Client: The target is bacterial pyrimidine-nucleoside phosphorylase: MNTTELIRKKRNNEALTKEEILYLVNNFTKSKIPDYQFSAFLMSVYFNGMNKEETSALTEAMLYSGKVLNLNSIQGVKIYK

The starting antibody Fv, numbered sequentially along each chain, is: VH: QVQLQESGPGLVAPSQSLSITCTVSGFSLTSYNVNWVRQPPGKGLEWLGMILHNGKTNYNSALKSRLSISKDNSKSQVFLKMNSLHTDDTARYYCARDINRHLDYWGQGTTLTVSS VL: DIVLTQSPASLSASVGETVTITCRASGNADFYLAWYQQKQGKSPQLLVYYASFLDDGVPSRFSGSGSGTQYSLKINSLQPDDFGSYYCQHVSLTGSTFGGGTKLEIK

Here is the predicted structure of the unmutated complex.
């Protein structure tokens, strides 16, 4: 599983699976994904949106990890903190 | 470099209380959760409880009445307190970092013996 | 509370063999299933998270699979360093549980 491929998948308006979302969040939390790459993912989410399943998975993973993403600079997506 | 290290009393009499400290380094307790796990000699792993990044706690339901987990974020320390000790509480006690619902780093553990 | 039942409780195998350990959950674990290896006298070490993802540095001869209530850990081509105990774990938002463990011994 490859971060660049998952970002491209979301940029092309494809839905990500729960496992793909968990992979991205886990590796971002472990600092294995550079901030600019994770920001590109968030920009893809901003332009293309997420379905309910994707939103639930991302929100839960970010809340549990304690890591907070400030999405206020990217309109339309909010992450708990 | 992520590290967790447990320190505790080693030997305690029955009916007394246990206090074990987990000192962490290489990560912030405001970003990661910490779990406590014990292992009796020759037996399997038993989850005791956890403290979340925001300070909320969850406990093993069978032990909840005797357990208290707390932390000091500024000192990078997590505390386990267990009251009313019994000889069955003899075990090696671990703390472990919880990242997104799995335990990626463990301490070496500290042995508690409960004996009269 | 989800209960995890591991099988077998113990297993003897030779170097080079392939083994599979199973973990059955009493309810849907929803991929929040991890596998740990514990060598004698050592702390547990994470092998697999989210049912199927290998932790960093874990050899590719290890693989996890499963969903819902049925999960497994497969070890291909056993090496001498693979002998020890294996545990599955489920973590929910409110708590966690371990399986009973599987002791893997050299035949």
């Amino acid at each position: 599983m490859n971060t660049t491929e998952l970002i491209r998948k979301k940029r092309n308006n494809e839905a990500l699976t729960k496992e793909e979302i968990l992979y991205l969040v886990n590796n971002f939390t472990k600092s294995k994904i550079p901030d600019y790459q994770f920001s590109a993912f968030l920009m893809s989410v901003y332009f293309n949106g997420m379905n309910k399943e994707e939103t639930s998975a991302l929100t839960e993973a970010m809340l549990y990890s304690g890591k907070v993403l400030n999405l206020n600079s990217i309109q339309g997506v909010k992450i708990y903190k | 470099q992520v590290q967790l290290q447990e320190s505790g009393p080693g030997l305690v009499a029955p009916s007394q209380s246990l206090s074990i400290t987990c000192t962490v380094s290489g990560f912030s307790l405001t970003s990661y959760n910490v779990n406590w796990v014990r292992q009796p000699p020759g037996k399997g792993l038993e989850w005791l409880g956890m403290i979340l990044h925001n300070g909320k706690t969850n406990y093993n339901s069978a032990l909840k009445s005797r357990l208290s987990i707390s932390k000091d974020n500024s000192k990078s320390q997590v505390f386990l307190k267990m009251n009313s000790l019994h000889t069955d509480d003899t075990a090696r006690y671990y703390c472990a970092r919880d990242i997104n619902r799995h335990l990626d780093y463990w301490g070496q553990g500290t042995t508690l013996t409960v004996s009269s | 509370d989800i209960v995890l039942t591991q099988s077998p409780a113990s297993l003897s195998a030779s170097v080079g063999e392939t083994v599979t350990i199973t973990c059955r959950a009493s309810g849907n674990a929803d991929f929040y299933l991890a596998w740990y290896q514990q060598k004698q006298g050592k702390s547990p070490q994470l092998l697999v998270y989210y049912a199927s993802f290998l932790d960093d540095g874990v050899p590719s001869r290890f693989s996890g699979s499963g969903s819902g209530t049925q999960y497994s850990l497969k070890i291909n081509s056993l090496q001498p360093d693979d002998f020890g105990s294996y545990y599955c774990q489920h973590v929910s938002l409110t708590g966690s549980t371990f399986g009973g463990g599987t002791k893997l011994e050299i035949k």

All structures and binding effects here are predictions, not measurements, and may be mistaken.

What happens with heavy-chain K56N and H102Q?

Consultant: This mutant scores level with its parent, the starting design, so neither substitution is kept. Heavy-chain Gln102 hydrogen-bonds to target Asn26 just as His102 does, suggesting that either polar side chain can fill this role in CDR-H3. Position 56, in CDR-H2, makes no lasting target contact either way.

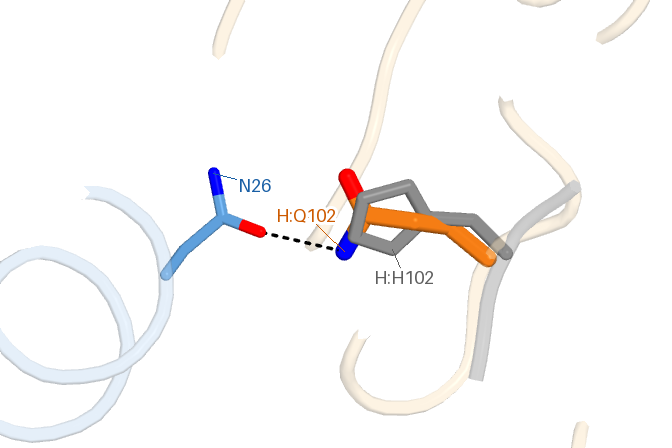
Heavy-chain H102Q beside target Asn26, with the old side chain gray, the new one orange and the target blue. The close-ups each come from a single predicted structure, whose polar contacts are dashed; the text goes by what most predictions agree on, which may be fewer bonds.

Client: And heavy-chain D98N?

Consultant: It is expected to reduce affinity sharply. In the parent, Asp98 of CDR-H3 rests against target Tyr64 and hydrogen-bonds to it. Asparagine is similar in size but neutral, so the carboxylate may matter here. The mutant cannot be placed reliably on the target, which leaves its contacts unknown.

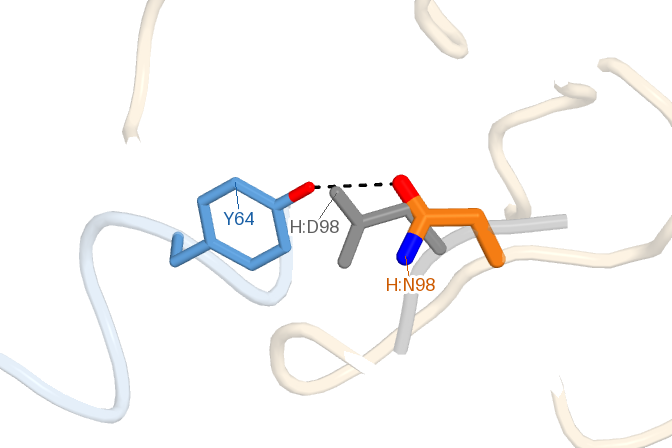
Heavy-chain D98N with target Tyr64.

Client: What about heavy-chain S31R with light-chain D30G, Y50S and L93Y?

Consultant: That scores far below the parent. It removes the light-chain Asp30 carboxylate that pairs with target Lys18, and the light-chain Tyr50 ring that covers target Leu22 and Asn26. It also adds bulk at heavy-chain 31 and light-chain 93, which only graze the target. Without a dependable model of the complex, no single cause stands out.

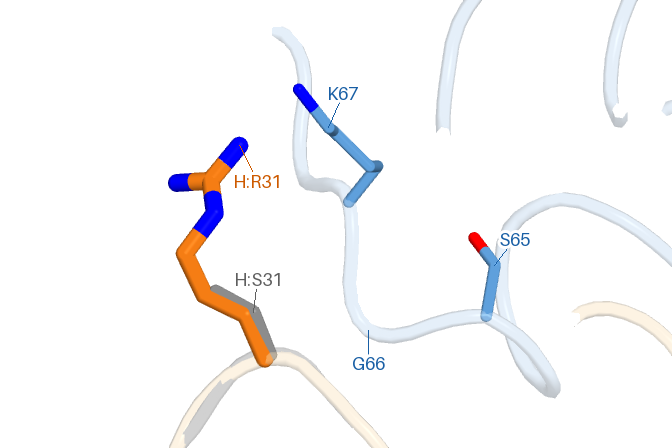
Heavy-chain S31R near target Ser65, Gly66 and Lys67.

Client: How does light-chain A51I fare?

Consultant: It is expected to enhance affinity, and this mutant becomes the parent. Neither alanine nor isoleucine at this CDR-L2 position steadily touches the target, but light-chain Phe31 gains contact with target Leu22. The larger side chain may act indirectly, by supporting the neighboring loop.

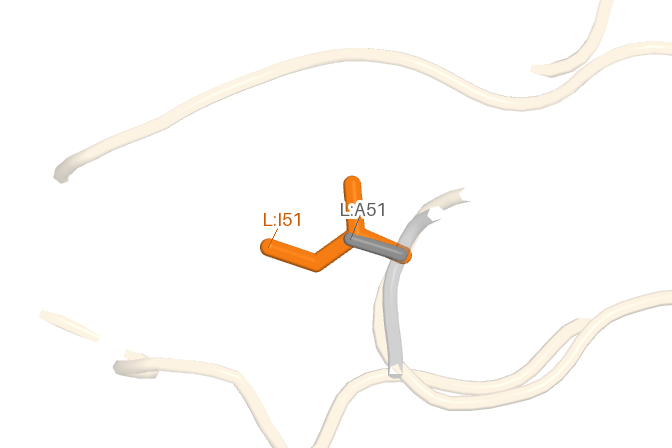
Light-chain A51I, with no target residue near enough to draw.

Client: Heavy-chain S31E together with H53W?

Consultant: Predicted affinity is essentially unchanged, and the parent stays. Heavy-chain Glu31 lies against target Gly66 and Lys67, keeping serine's backbone hydrogen bond only to Gly66. Heavy-chain Trp53 retains histidine's bond to the target Leu63 backbone and extends to Ser65 and Leu69. Meanwhile, light-chain Phe31 leaves target Leu22, so gains and losses may cancel.

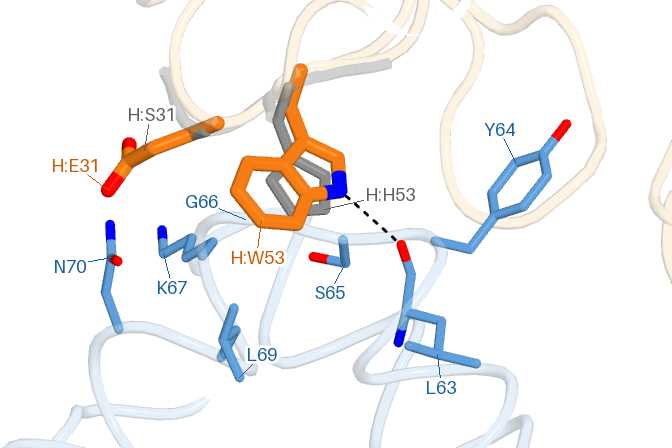
Heavy-chain H53W and S31E along target Leu63 to Lys67, Leu69 and Asn70.

Client: Suppose heavy-chain S31E and I99T come with light-chain A29V and D55E.

Consultant: This mutant scores above the parent, and all four carry forward. Heavy-chain Glu31 again lies along target Gly66 and Lys67. The smaller, more polar heavy-chain Thr99 preserves contact with target Thr29 and Lys30, while its neighbor Asn100 now reaches Thr29. Light-chain Glu55 keeps the salt bridge to target Lys30, light-chain Val29 stays off the interface, and light-chain Tyr32 loses a hydrogen bond to target Glu60. A closer CDR-H3 fit is plausible, but no substitution can be credited alone.

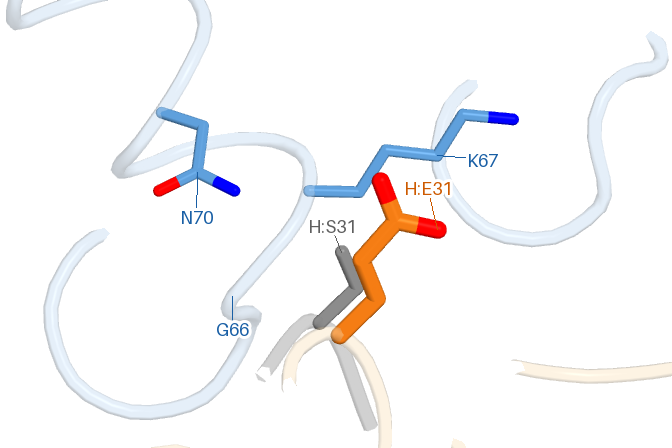
Heavy-chain S31E with target Gly66, Lys67 and Asn70.

Client: What of heavy-chain N100K and R101S plus light-chain Y49F?

Consultant: They are expected to reduce affinity greatly, and no trustworthy binding arrangement emerges. In the parent, heavy-chain Asn100 hydrogen-bonds to target Thr29, heavy-chain Arg101 pairs with target Glu60 and leans on Tyr64, and light-chain Tyr49 hydrogen-bonds to target Asn26. All these polar groups change at once, so their effects cannot be separated.

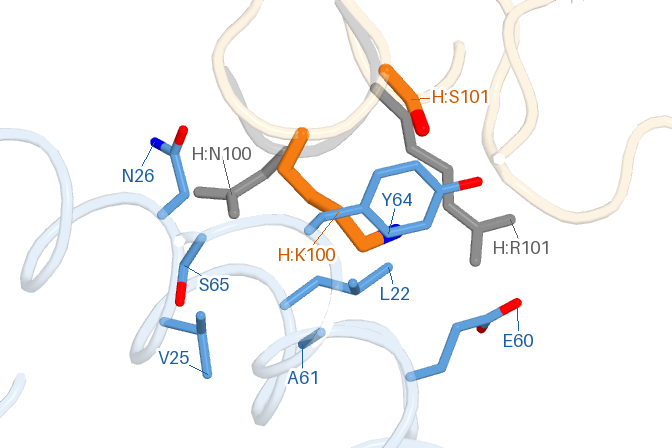
Heavy-chain N100K and R101S among target residues including Asn26, Glu60 and Tyr64.

Client: And light-chain D30S alone?

Consultant: It scores about the same as the parent and is not adopted. Asp30 in CDR-L1 forms a salt bridge with target Lys18 but also sits near the negative target Glu60. Serine makes a backbone hydrogen bond to Lys18 instead. Giving up an attraction and a repulsion together may roughly balance.

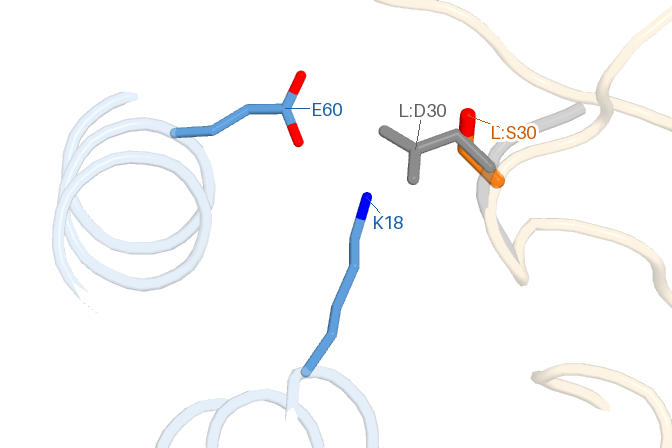
Light-chain D30S with target Lys18 and Glu60.

Client: What does heavy-chain H53W do by itself?

Consultant: No real change in affinity is expected, so the parent keeps histidine. Both CDR-H2 side chains hydrogen-bond to the target Leu63 backbone and touch Gly66. The larger indole also covers target Ser65 and Leu69, but that extra surface apparently adds little.

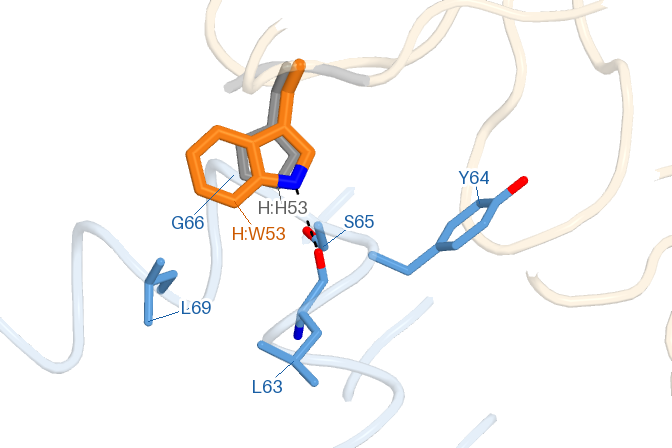
Heavy-chain H53W beside target Leu63 to Gly66 and Leu69.

Client: How about heavy-chain T99Y?

Consultant: The mutant scores far below the parent. Heavy-chain Thr99 nestles against target Thr29 and Lys30, as isoleucine does in the starting design. A rigid aromatic ring may be too bulky there, although the modelled complex is too uncertain to show a clash.

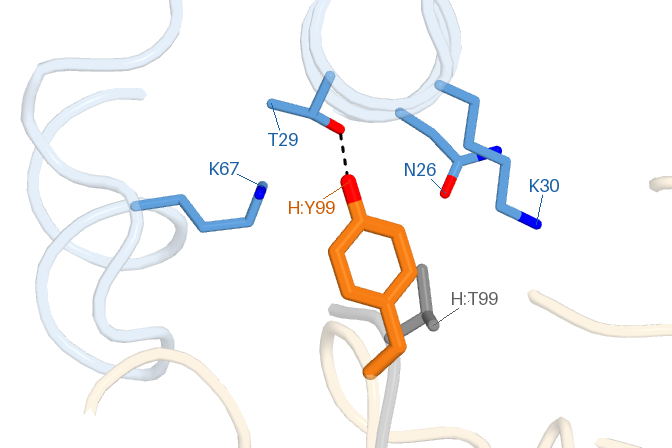
Heavy-chain T99Y with target Asn26, Thr29, Lys30 and Lys67.

Client: Take heavy-chain T99Q, R101L and H102Q with light-chain L93V.

Consultant: Together they score on a par with the parent, which stands. Heavy-chain Gln99 hydrogen-bonds to the target Thr29 backbone, and heavy-chain Gln102 bonds to target Lys30 as well as Asn26. Light-chain Val93 engages target Glu60 and Tyr64 more closely than leucine. Against that, heavy-chain Leu101 keeps the Tyr64 contact but forfeits the Glu60 salt bridge, and CDR-H1 loses hydrogen bonds. That salt bridge seems dispensable in this combination.

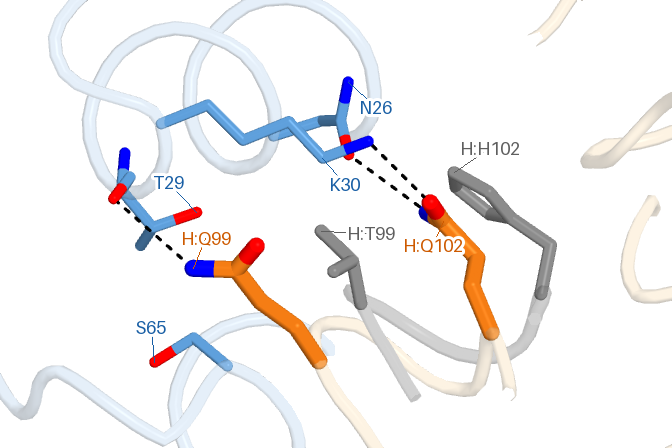
Heavy-chain T99Q and H102Q near target Asn26, Thr29, Lys30 and Ser65.

Client: What comes of heavy-chain N33V?

Consultant: Affinity is expected to hold steady, and the substitution is left out. Asn33 in CDR-H1 hydrogen-bonds to the backbone of target Tyr64, whereas valine offers that residue nonpolar contact. Heavy-chain His53 also replaces Leu52 against the same tyrosine. It looks like an even exchange.

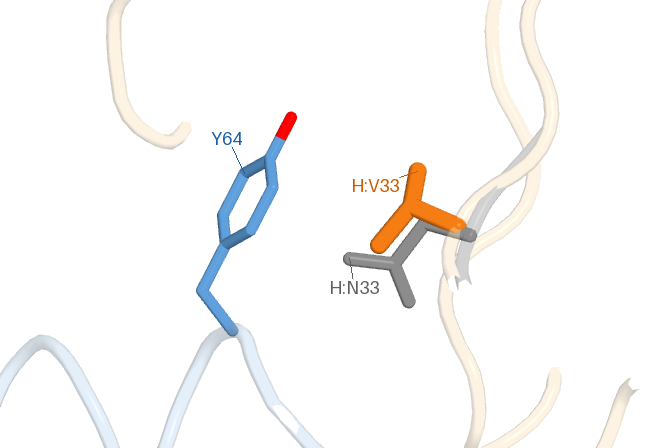
Heavy-chain N33V next to target Tyr64.

Client: And heavy-chain D98L and R101V with light-chain Y32V?

Consultant: These are expected to reduce affinity substantially. Heavy-chain Leu98 loses aspartate's hold on target Tyr64, while heavy-chain Val101 still touches that residue but cannot pair with target Glu60. Light-chain Val32 no longer reaches target Lys18 and Leu22. The result fits the sensitivity seen with heavy-chain D98N, though all three may contribute.

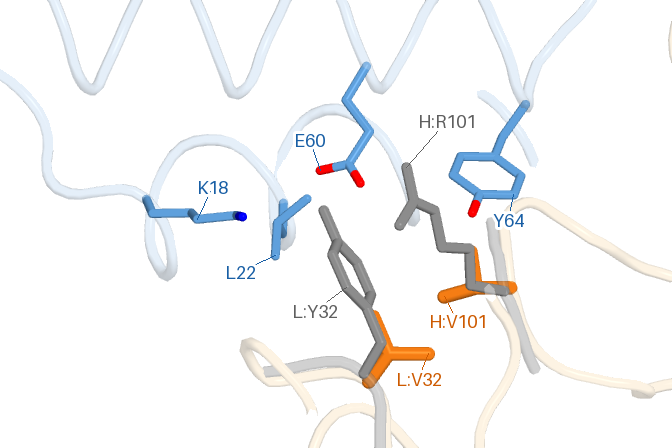
Heavy-chain R101V and light-chain Y32V with target Lys18, Leu22, Glu60 and Tyr64.

Client: What about heavy-chain Y32L with light-chain D30W and Y32S?

Consultant: This one scores below the parent. Heavy-chain Leu32 still meets target Thr29 but has no hydroxyl to bond to its backbone. Light-chain Trp30 merely brushes target Lys18 in place of a salt bridge, and light-chain Ser32 loses the ring's contacts with target Lys18 and Leu22. Heavy-chain Asp98 also lets go of target Tyr64. New CDR-L3 contacts with target Leu63 and Tyr64 apparently fail to compensate.

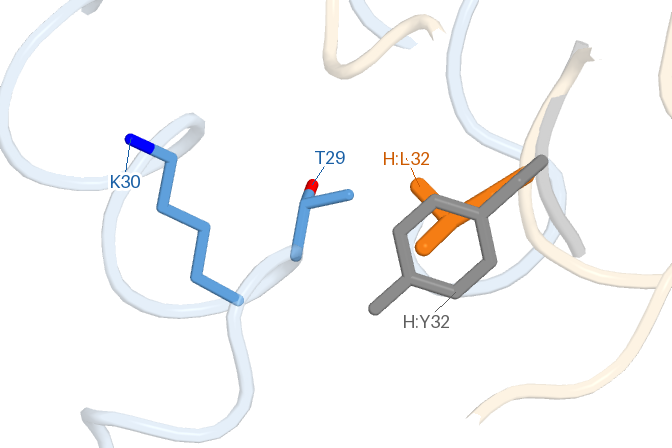
Heavy-chain Y32L beside target Thr29 and Lys30.

Client: Consider heavy-chain H53L and R101F with light-chain Y32L and E55D.

Consultant: The combination scores far below the parent. Heavy-chain Leu53 and Phe101 both touch target Tyr64, but give up the hydrogen bond to target Leu63 and the salt bridge to Glu60, respectively. Light-chain Leu32 only skims target Leu22. Light-chain Asp55 loses the salt bridge to target Lys30, yet aspartate makes it in the starting design, so a shifted interface seems likelier than insufficient length alone.

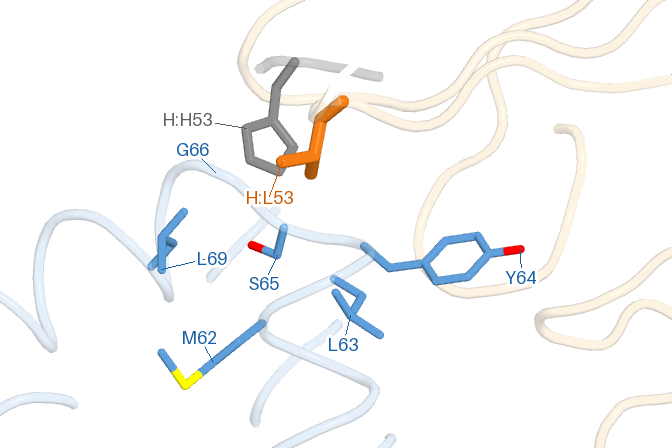
Heavy-chain H53L with target Met62 to Gly66 and Leu69.

Client: Heavy-chain T30N with light-chain D30Q and D56W?

Consultant: That is expected to reduce affinity. Light-chain Asp30 and Asp56 form salt bridges with target Lys18 and Lys32, which their neutral replacements hardly reach. Heavy-chain position 30 is peripheral either way. Since light-chain D30S is tolerated, losing the Lys32 pairing may matter more, but this mutant does not isolate it.

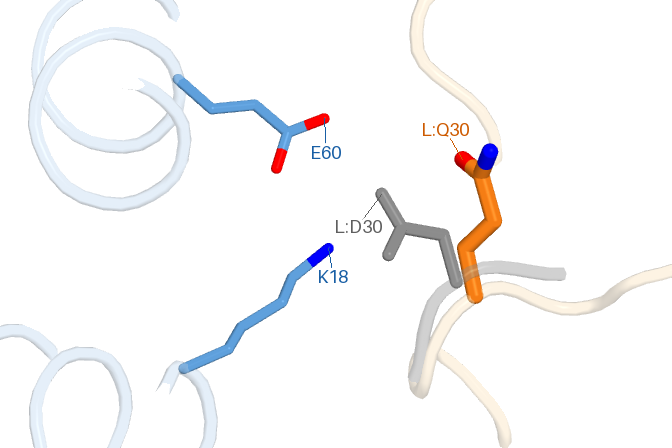
Light-chain D30Q near target Lys18 and Glu60.

Client: How do heavy-chain N58D and D104E fare with light-chain Y49V?

Consultant: They are expected to enhance affinity, giving a new parent. Heavy-chain Glu104, longer than aspartate, settles against target Lys30, while heavy-chain 58 remains off the interface. Valine at light-chain framework position 49 loses tyrosine's hydrogen bond to target Asn26, but heavy-chain Asn100 supplies one. Hydrogen bonds also form from heavy-chain Arg101 to the target Tyr64 backbone and from light-chain Tyr32 to target Glu60, as CDR-H1 loses some. The benefit may come from this wider rearrangement.

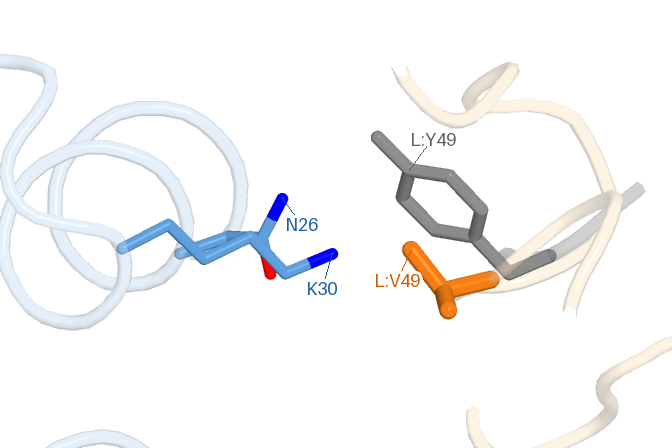
Light-chain Y49V with target Asn26 and Lys30.

Client: And heavy-chain H53W with light-chain V91Y?

Consultant: The pair scores above the parent, and both are kept. Tyr91 in CDR-L3 lies against target Tyr64, which valine scarcely reaches. Heavy-chain Trp53 keeps contact with target Gly66 and trades Lys81 for Lys67. Heavy-chain Tyr32 gains target Val68 and heavy-chain His102 bonds to target Lys30, though heavy-chain Asn100 loses its bond to target Asn26. The added tyrosine is a tempting explanation, but the neutral result for H53W comes from a different parent.

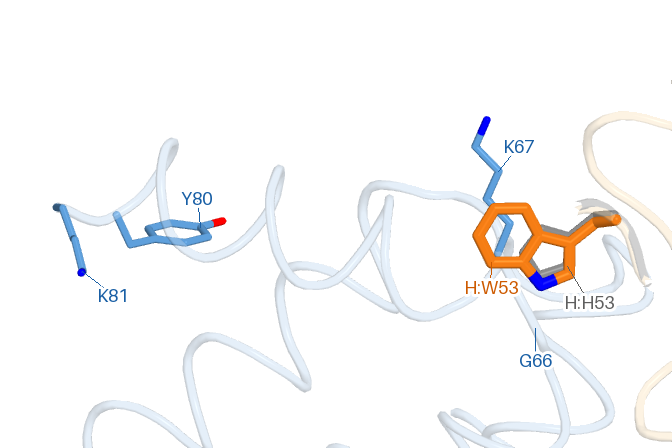
Heavy-chain H53W near target Gly66, Lys67, Tyr80 and Lys81.

Client: Which design is best overall?

Consultant: That last mutant, which scores far above the start and has a confidently modelled interface. It carries heavy-chain S31E, H53W, N58D, I99T and D104E, with light-chain A29V, Y49V, A51I, D55E and V91Y.

Its sequence is: VH: QVQLQESGPGLVAPSQSLSITCTVSGFSLTEYNVNWVRQPPGKGLEWLGMILWNGKTDYNSALKSRLSISKDNSKSQVFLKMNSLHTDDTARYYCARDTNRHLEYWGQGTTLTVSS VL: DIVLTQSPASLSASVGETVTITCRASGNVDFYLAWYQQKQGKSPQLLVVYISFLEDGVPSRFSGSGSGTQYSLKINSLQPDDFGSYYCQHYSLTGSTFGGGTKLEIK

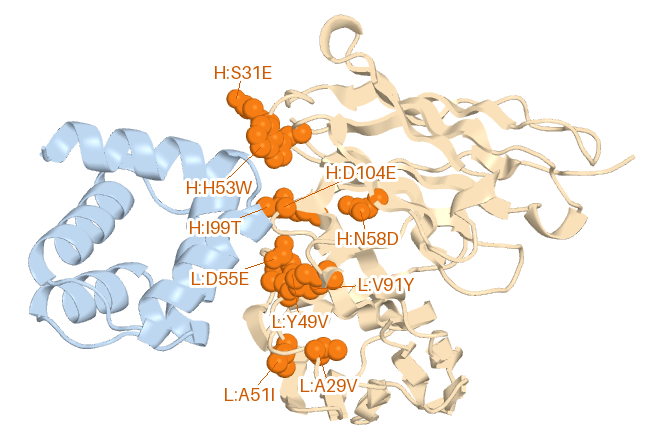
The whole final complex, with the target pale blue, the binder pale orange and side chains that differ from the start as orange spheres.

Client: So what does this target want from a binder?

Consultant: The predictions favor aromatic contact flanked by acidic side chains. Light-chain Phe31, Tyr50 and Phe53 cover the target helix around Leu22. Light-chain Tyr32, Tyr91 and Leu93 join heavy-chain Arg101 around target Tyr64, while heavy-chain Tyr32 and Trp53 lie along target Gly66 to Val68. Light-chain Asp30, Glu55 and Asp56 pair with target Lys18, Lys30 and Lys32, though serine serves about as well at the first.

Near target Thr29 and Lys30, the models favor polar CDR-H3 residues: Thr99, Asn100, Glu104, and histidine or glutamine at 102. They also favor keeping heavy-chain Asp98, even though it is not among the final contacts. They disfavor tyrosine at heavy-chain 99, and combinations that shrink light-chain Tyr32 or remove several salt bridges together. Extra contact alone does not reliably raise predicted affinity.